# Mutational analysis of a minibinder against an ArsR family transcriptional regulator

Target, an ArsR family regulator from Thermoprotei: MTSNIKKDFIERVLSSPGRYRVLKYLLINGGGNINKISRELDLSYSLVKKYLEEMISVGIVEEIRLGRTRYFTPVWTDPRLRILKELIDSEREE

Starting minibinder, 66 residues: SELEEYYESLYEEAKEALREMGKFMLEEEKNPDEKKKKRMERKVDKAIVRAREVFEEELRLELQQQ

The target site combines nonpolar residues, including Phe9, Leu14, Ile83, Leu84 and Leu87, with charged ones such as Lys24, Arg80 and Glu91. Binder helix 1 meets both the N-terminal and C-terminal regions of the target, while helix 2 follows the latter from Pro79 to Glu91. All structures and outcomes here come from prediction, not measurement. Each variant is compared with the template, the best design up to that point.

Variant 1. With p.Leu18Ile/p.Arg39Val, predicted binding is essentially unchanged, and the template stays. Binder Leu18 in helix 1 contacts target Ile83, Leu84 and Leu87, whereas isoleucine, which branches nearer the backbone, reaches only Ile83. Retaining a nonpolar side chain may be enough here. In helix 2, valine gives up only the marginal contact of Arg39 with target Glu94.

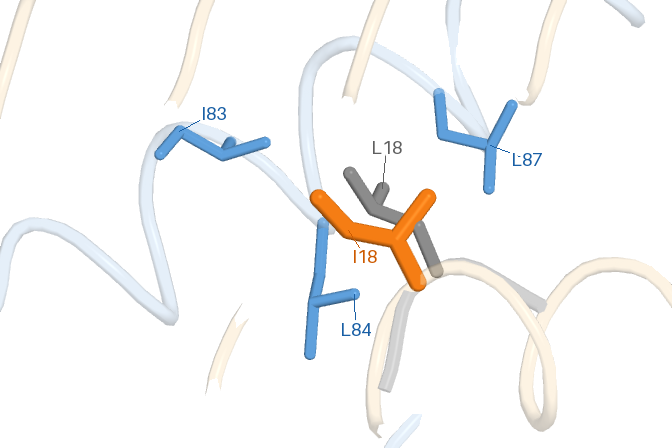
Mutation p.Leu18Ile beside target Ile83, Leu84 and Leu87, with the old side chain gray, the new one orange and target residues blue. Throughout, dashed lines are the polar contacts of just the one model drawn; some don't hold up in repeat predictions, and the text doesn't count them.

Variant 2. The pair p.Ala17Gly/p.Phe55Met is predicted to improve binding and enters the template. In helix 1, glycine loses alanine's packing against target Phe9. In helix 2, methionine keeps the contact with target Pro79 and exchanges Ile83 for Arg80, while binder Leu10 and Glu58 gain packing on target Arg80 and Pro79, respectively. A flexible chain may fit here better than a rigid ring, although neither mutation is tested alone.

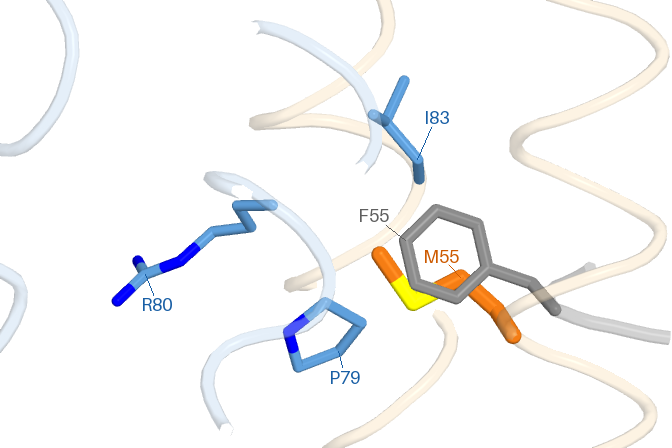
Mutation p.Phe55Met with target Pro79, Arg80 and Ile83.

Variant 3. For p.Leu10Asn/p.Glu13Gly, predicted binding is reduced, and the template is kept. In helix 1, Leu10 rests against target Arg80, while Glu13 forms a salt bridge with that arginine and lies against target Lys6 and Phe9. Both replacements make only glancing contacts, suggesting a loosened hold around Arg80. Asparagine and glycine are also poor helix formers.

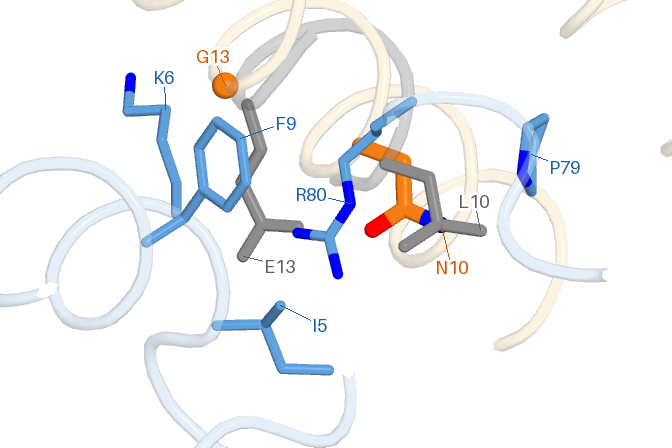
Mutations p.Leu10Asn/p.Glu13Gly near target Ile5, Lys6, Phe9 and Arg80.

Variant 4. Introducing p.Glu16Asp/p.Met55Tyr greatly reduces predicted binding, so neither is retained. Asp16 in helix 1 preserves the contact with target Ile10. Tyr55 keeps target Pro79 but loses Arg80, and the packing recently gained by binder Leu10 and Glu58 disappears. This is consistent with an aromatic ring suiting position 55 less well, though aspartate may also destabilize its helix.

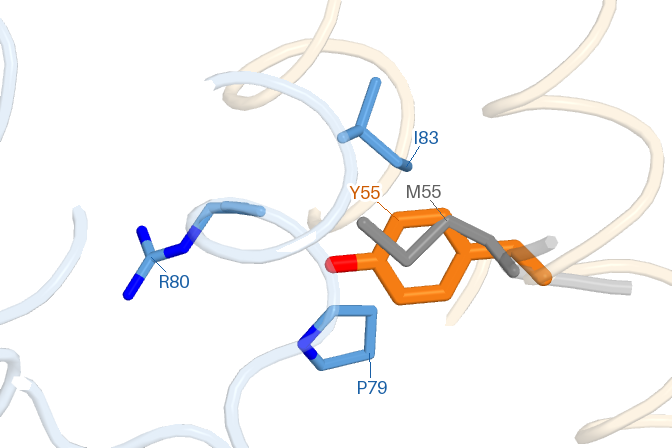
Mutation p.Met55Tyr with target Pro79, Arg80 and Ile83.

Variant 5. Together, p.Gly17Met/p.Glu28Ile are predicted to impair binding severely and are discarded. Where Gly17 scarcely meets the target, methionine lies against its Phe9, Arg80 and Leu84, and binder Met55 loses contact with Arg80. Further along helix 1, Ile28 still touches target Tyr20 but lacks glutamate's hydrogen bond to it and salt bridge to target Lys24. Crowding at 17, lost charge at 28, or both could be responsible.

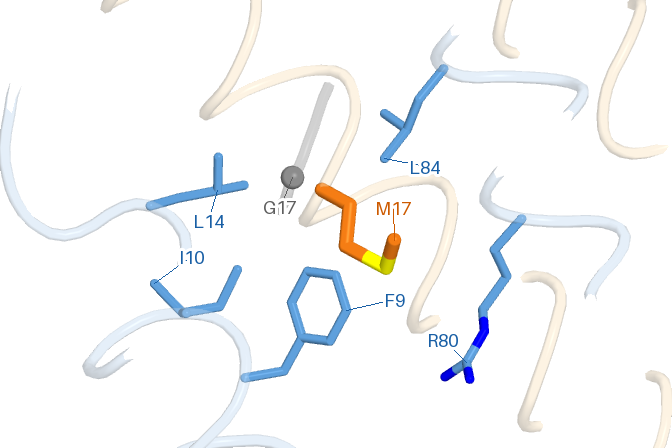
Mutation p.Gly17Met among target Phe9, Ile10, Leu14, Arg80 and Leu84.

Variant 6. The helix 1 mutations p.Glu20Ile/p.Phe24Tyr leave predicted binding about the same and are not adopted. Ile20 keeps target Leu14 and adds Ile10. Tyr24 preserves the ring's packing against target Ser16, Pro17 and Tyr20 and adds a hydrogen bond to the Leu14 backbone. Binder Met21, however, trades target Leu84 and Leu87 for Leu14, perhaps offsetting these gains.

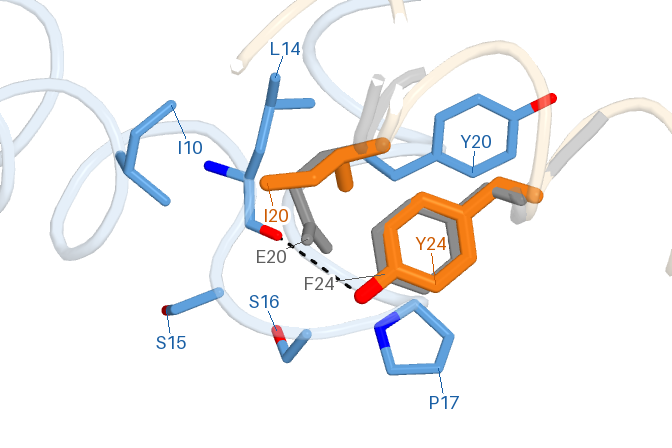
Mutations p.Glu20Ile/p.Phe24Tyr with target Ile10, Leu14, Ser16, Pro17 and Tyr20.

Variant 7. In helix 2, p.Lys43Tyr/p.Val54Tyr reduces predicted binding, and the template stands. Tyr43 replaces lysine's salt bridge to target Glu91 and hydrogen bond to the Ser90 backbone with packing on Glu91 and Glu94 and a hydrogen bond to the latter. Tyr54 leaves valine's partner, target Ile83, for Pro79 and Arg82. It hydrogen-bonds to that arginine while binder Glu58 loses its salt bridge there, so the large ring may displace a useful neighbor.

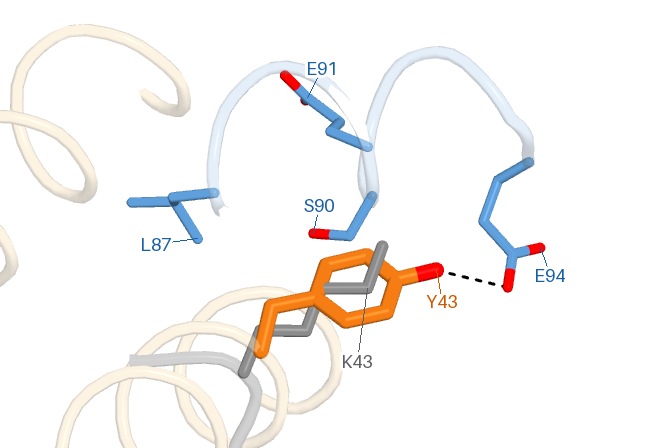
Mutation p.Lys43Tyr beside target Leu87, Ser90, Glu91 and Glu94.

Variant 8. With p.Met21Ile/p.Ala47Leu, predicted binding is improved, and both join the template. Ile21 in helix 1 retains methionine's contacts with target Tyr20, Leu84, Leu87 and Ile88 and adds Leu14. In helix 2, Ala47 only grazes target Ile83, whereas leucine reaches Glu86 and Leu87. Binder Lys43 and Arg50 also gain packing. Fuller coverage of the nonpolar surface is a plausible cause, but the two contributions cannot be separated.

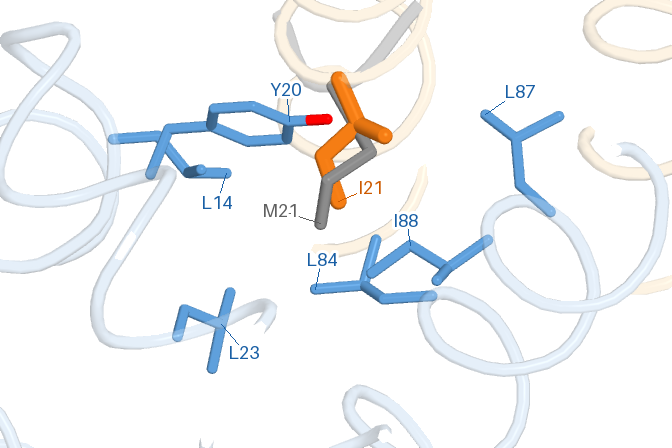
Mutation p.Met21Ile among target Leu14, Tyr20, Leu84, Leu87 and Ile88.

Variant 9. The combination p.Leu10Tyr/p.Leu18Gln sharply reduces predicted binding and is dropped. No reliable complex is modelled, so the new contacts are unknown. In the template, Leu10 meets target Arg80, and Leu18 sits against target Ile83, Leu84 and Leu87. A polar amide would probably be costly to bury in that hydrophobic patch, though tyrosine's bulk may also matter.

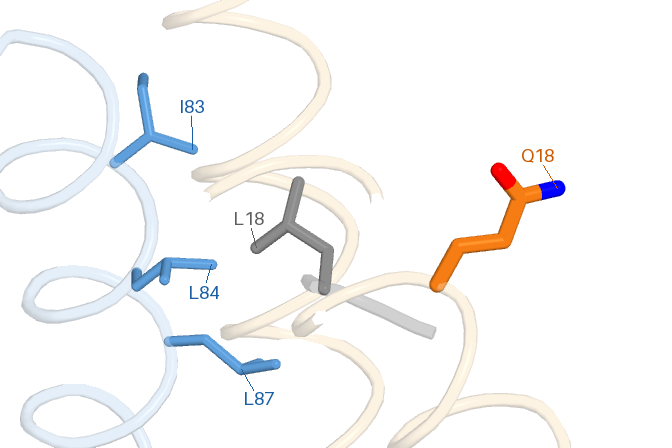
Mutation p.Leu18Gln overlaid on the template pose, with target Ile83, Leu84 and Leu87.

Variant 10. For p.Ala14Asn/p.Glu58His, predicted binding is greatly reduced, and the template is kept. Binder Ala14 in helix 1 lies against target Arg80, while Glu58 in helix 2 touches target Pro79 and pairs with Arg82. The variant's placement is uncertain, but asparagine may fit poorly in alanine's space, and histidine lacks the charge for that salt bridge.

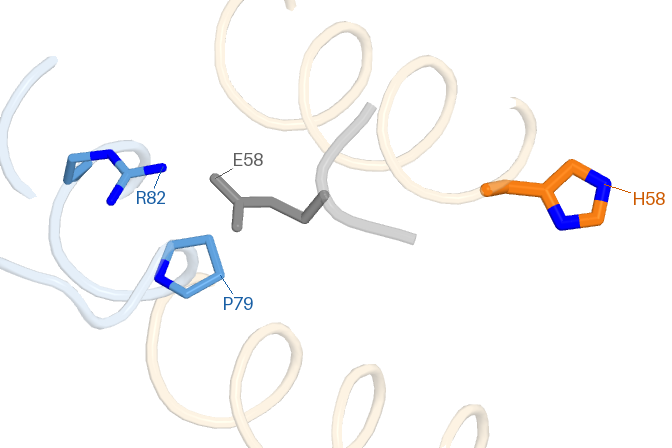
Mutation p.Glu58His overlaid on the template pose, with target Pro79 and Arg82.

Variant 11. Mutations p.Glu13Tyr/p.Lys43His are predicted to impair binding strongly and are set aside. They remove the charged groups that link binder Glu13 to target Arg80 and binder Lys43 to target Glu91. Losing these salt bridges may contribute, although there is no dependable model of what the rings do instead.

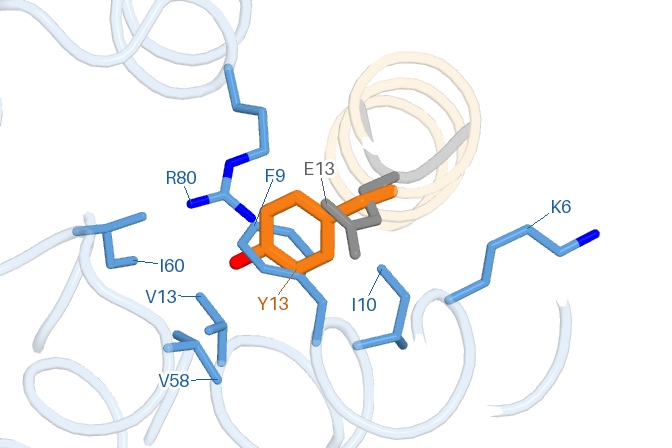
Mutation p.Glu13Tyr overlaid on the template pose, near target Lys6, Phe9 and Arg80.

Variant 12. With p.Glu13Met/p.Ala51Glu, predicted binding falls steeply, and the template remains. The binder cannot be placed with confidence, so any explanation rests on the old contacts. Methionine cannot form a salt bridge with target Arg80, and glutamate introduces a charge where Ala51 of helix 2 meets the nonpolar target Ile83.

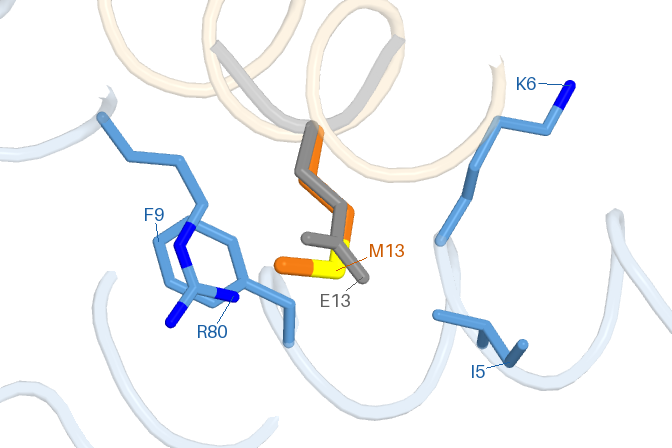
Mutation p.Glu13Met overlaid on the template pose, near target Ile5, Lys6, Phe9 and Arg80.

Variant 13. The pair p.Glu28Asp/p.Lys43Gln leaves predicted binding effectively unchanged and is not carried forward. The shorter Asp28 only brushes target Tyr20 and Lys24, losing the hydrogen bond and salt bridge. Gln43 rests against target Leu87 and Ser90 without lysine's bonds to Ser90 and Glu91. These polar links thus appear dispensable, though aspartate may still attract target Lys24 at a distance.

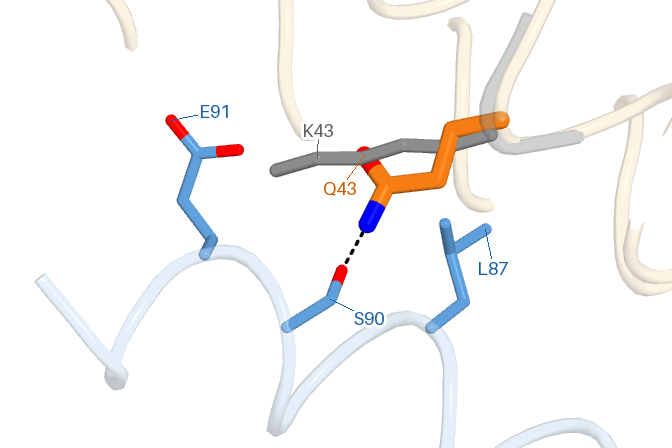
Mutation p.Lys43Gln beside target Leu87, Ser90 and Glu91.

Variant 14. In helix 1, p.Glu12Met/p.Phe24Leu greatly reduces predicted binding, and neither is kept. Template Glu12 contacts target Lys6, while Phe24 spans target Leu14, Ser16, Pro17 and Tyr20. Leucine may be too small to replace the ring, and methionine removes a negative charge near the lysine. No trustworthy pose is available to distinguish these effects.

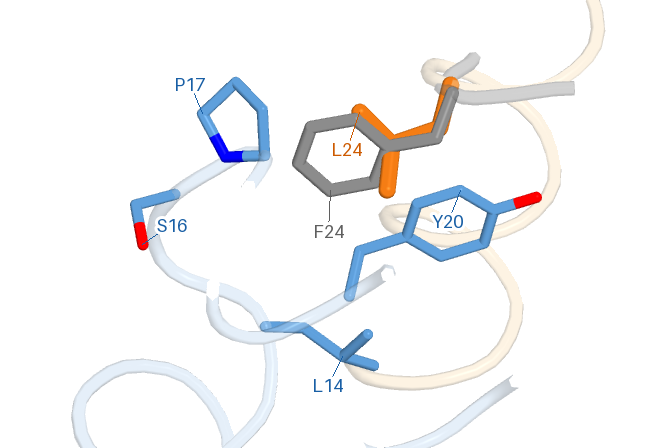
Mutation p.Phe24Leu overlaid on the template pose, with target Leu14, Ser16, Pro17 and Tyr20.

Variant 15. Introducing p.Glu13Leu/p.Glu28Arg is predicted to impair binding severely, so the template stays. The new contacts are unresolved. Leucine cannot reproduce the salt bridge from binder Glu13 to target Arg80, and arginine reverses the charge facing target Lys24, possibly turning attraction into repulsion.

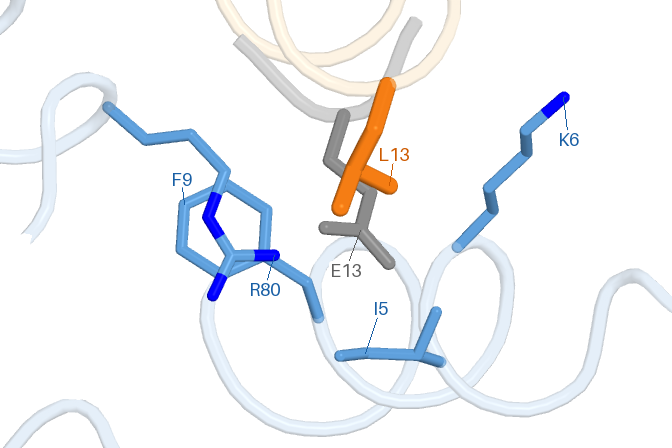
Mutation p.Glu13Leu with target Ile5, Lys6, Phe9 and Arg80.

Variant 16. For p.Glu28Trp/p.Val54Leu, predicted binding is much reduced, and both are discarded. Tryptophan puts a large neutral ring where glutamate engages target Tyr20 and Lys24, while leucine enlarges the side chain facing target Ile83. Either could disturb the fit, but the modelled complex is too uncertain to show how.

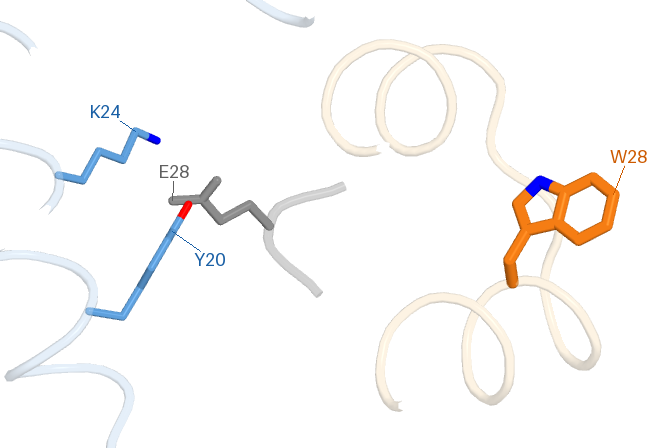
Mutation p.Glu28Trp overlaid on the template pose, with target Tyr20 and Lys24.

Variant 17. With p.Glu13Asp/p.Lys43Arg, predicted binding is about unchanged, and the template is retained. Asp13 loses target Lys6 but keeps Phe9 and the salt bridge to Arg80. Arg43 still touches target Ser90, without the hydrogen bond, and moves its salt bridge from Glu91 to Glu94. Charge seems to matter more than length at position 13.

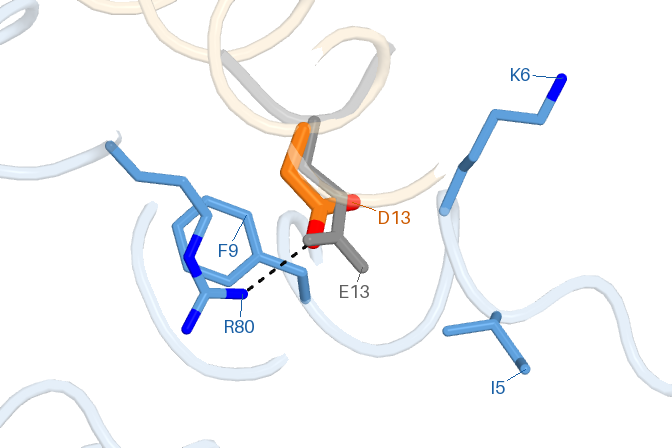
Mutation p.Glu13Asp with target Ile5, Lys6, Phe9 and Arg80.

The best design overall is variant 8, carrying p.Ala17Gly/p.Met21Ile/p.Ala47Leu/p.Phe55Met. Its predicted binding is greatly improved over the start, and its interface is modelled with confidence.

Final sequence: SELEEYYESLYEEAKEGLREIGKFMLEEEKNPDEKKKKRMERKVDKLIVRAREVMEEELRLELQQQ

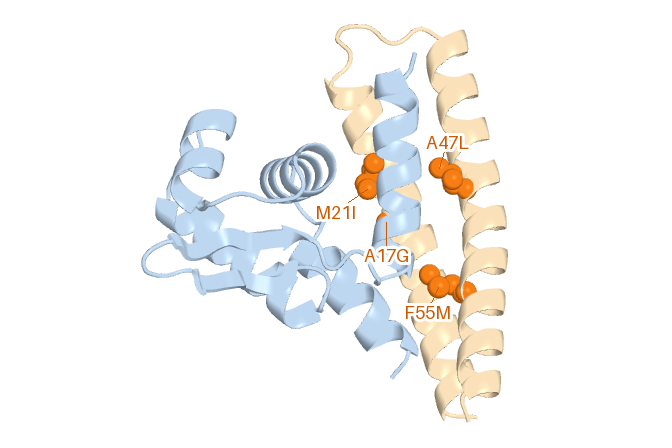
The final complex, with the target pale blue, the binder pale orange and side chains that differ from the start as orange spheres.

The predictions favor a hydrophobic center in which binder Leu18, Ile21, Leu47, Ala51 and Val54 cover target Ile83, Leu84, Leu87 and Ile88. Around it, they favor an aromatic ring at binder position 24, minimal bulk at 17 and flexible methionine at 55. Acidic residues are preferred at binder positions 13, 28 and 58, facing target Arg80, Lys24 and Arg82. Aspartate is tolerated at 13 and 28, and position 43 accepts lysine, glutamine or arginine.

The predictions disfavor removing those acidic groups, placing polar side chains at binder positions 18 or 51, and introducing tyrosine at 54 or 55. Extra contacts alone do not ensure better predicted binding. Because every variant carries two mutations, each single-position preference remains an inference.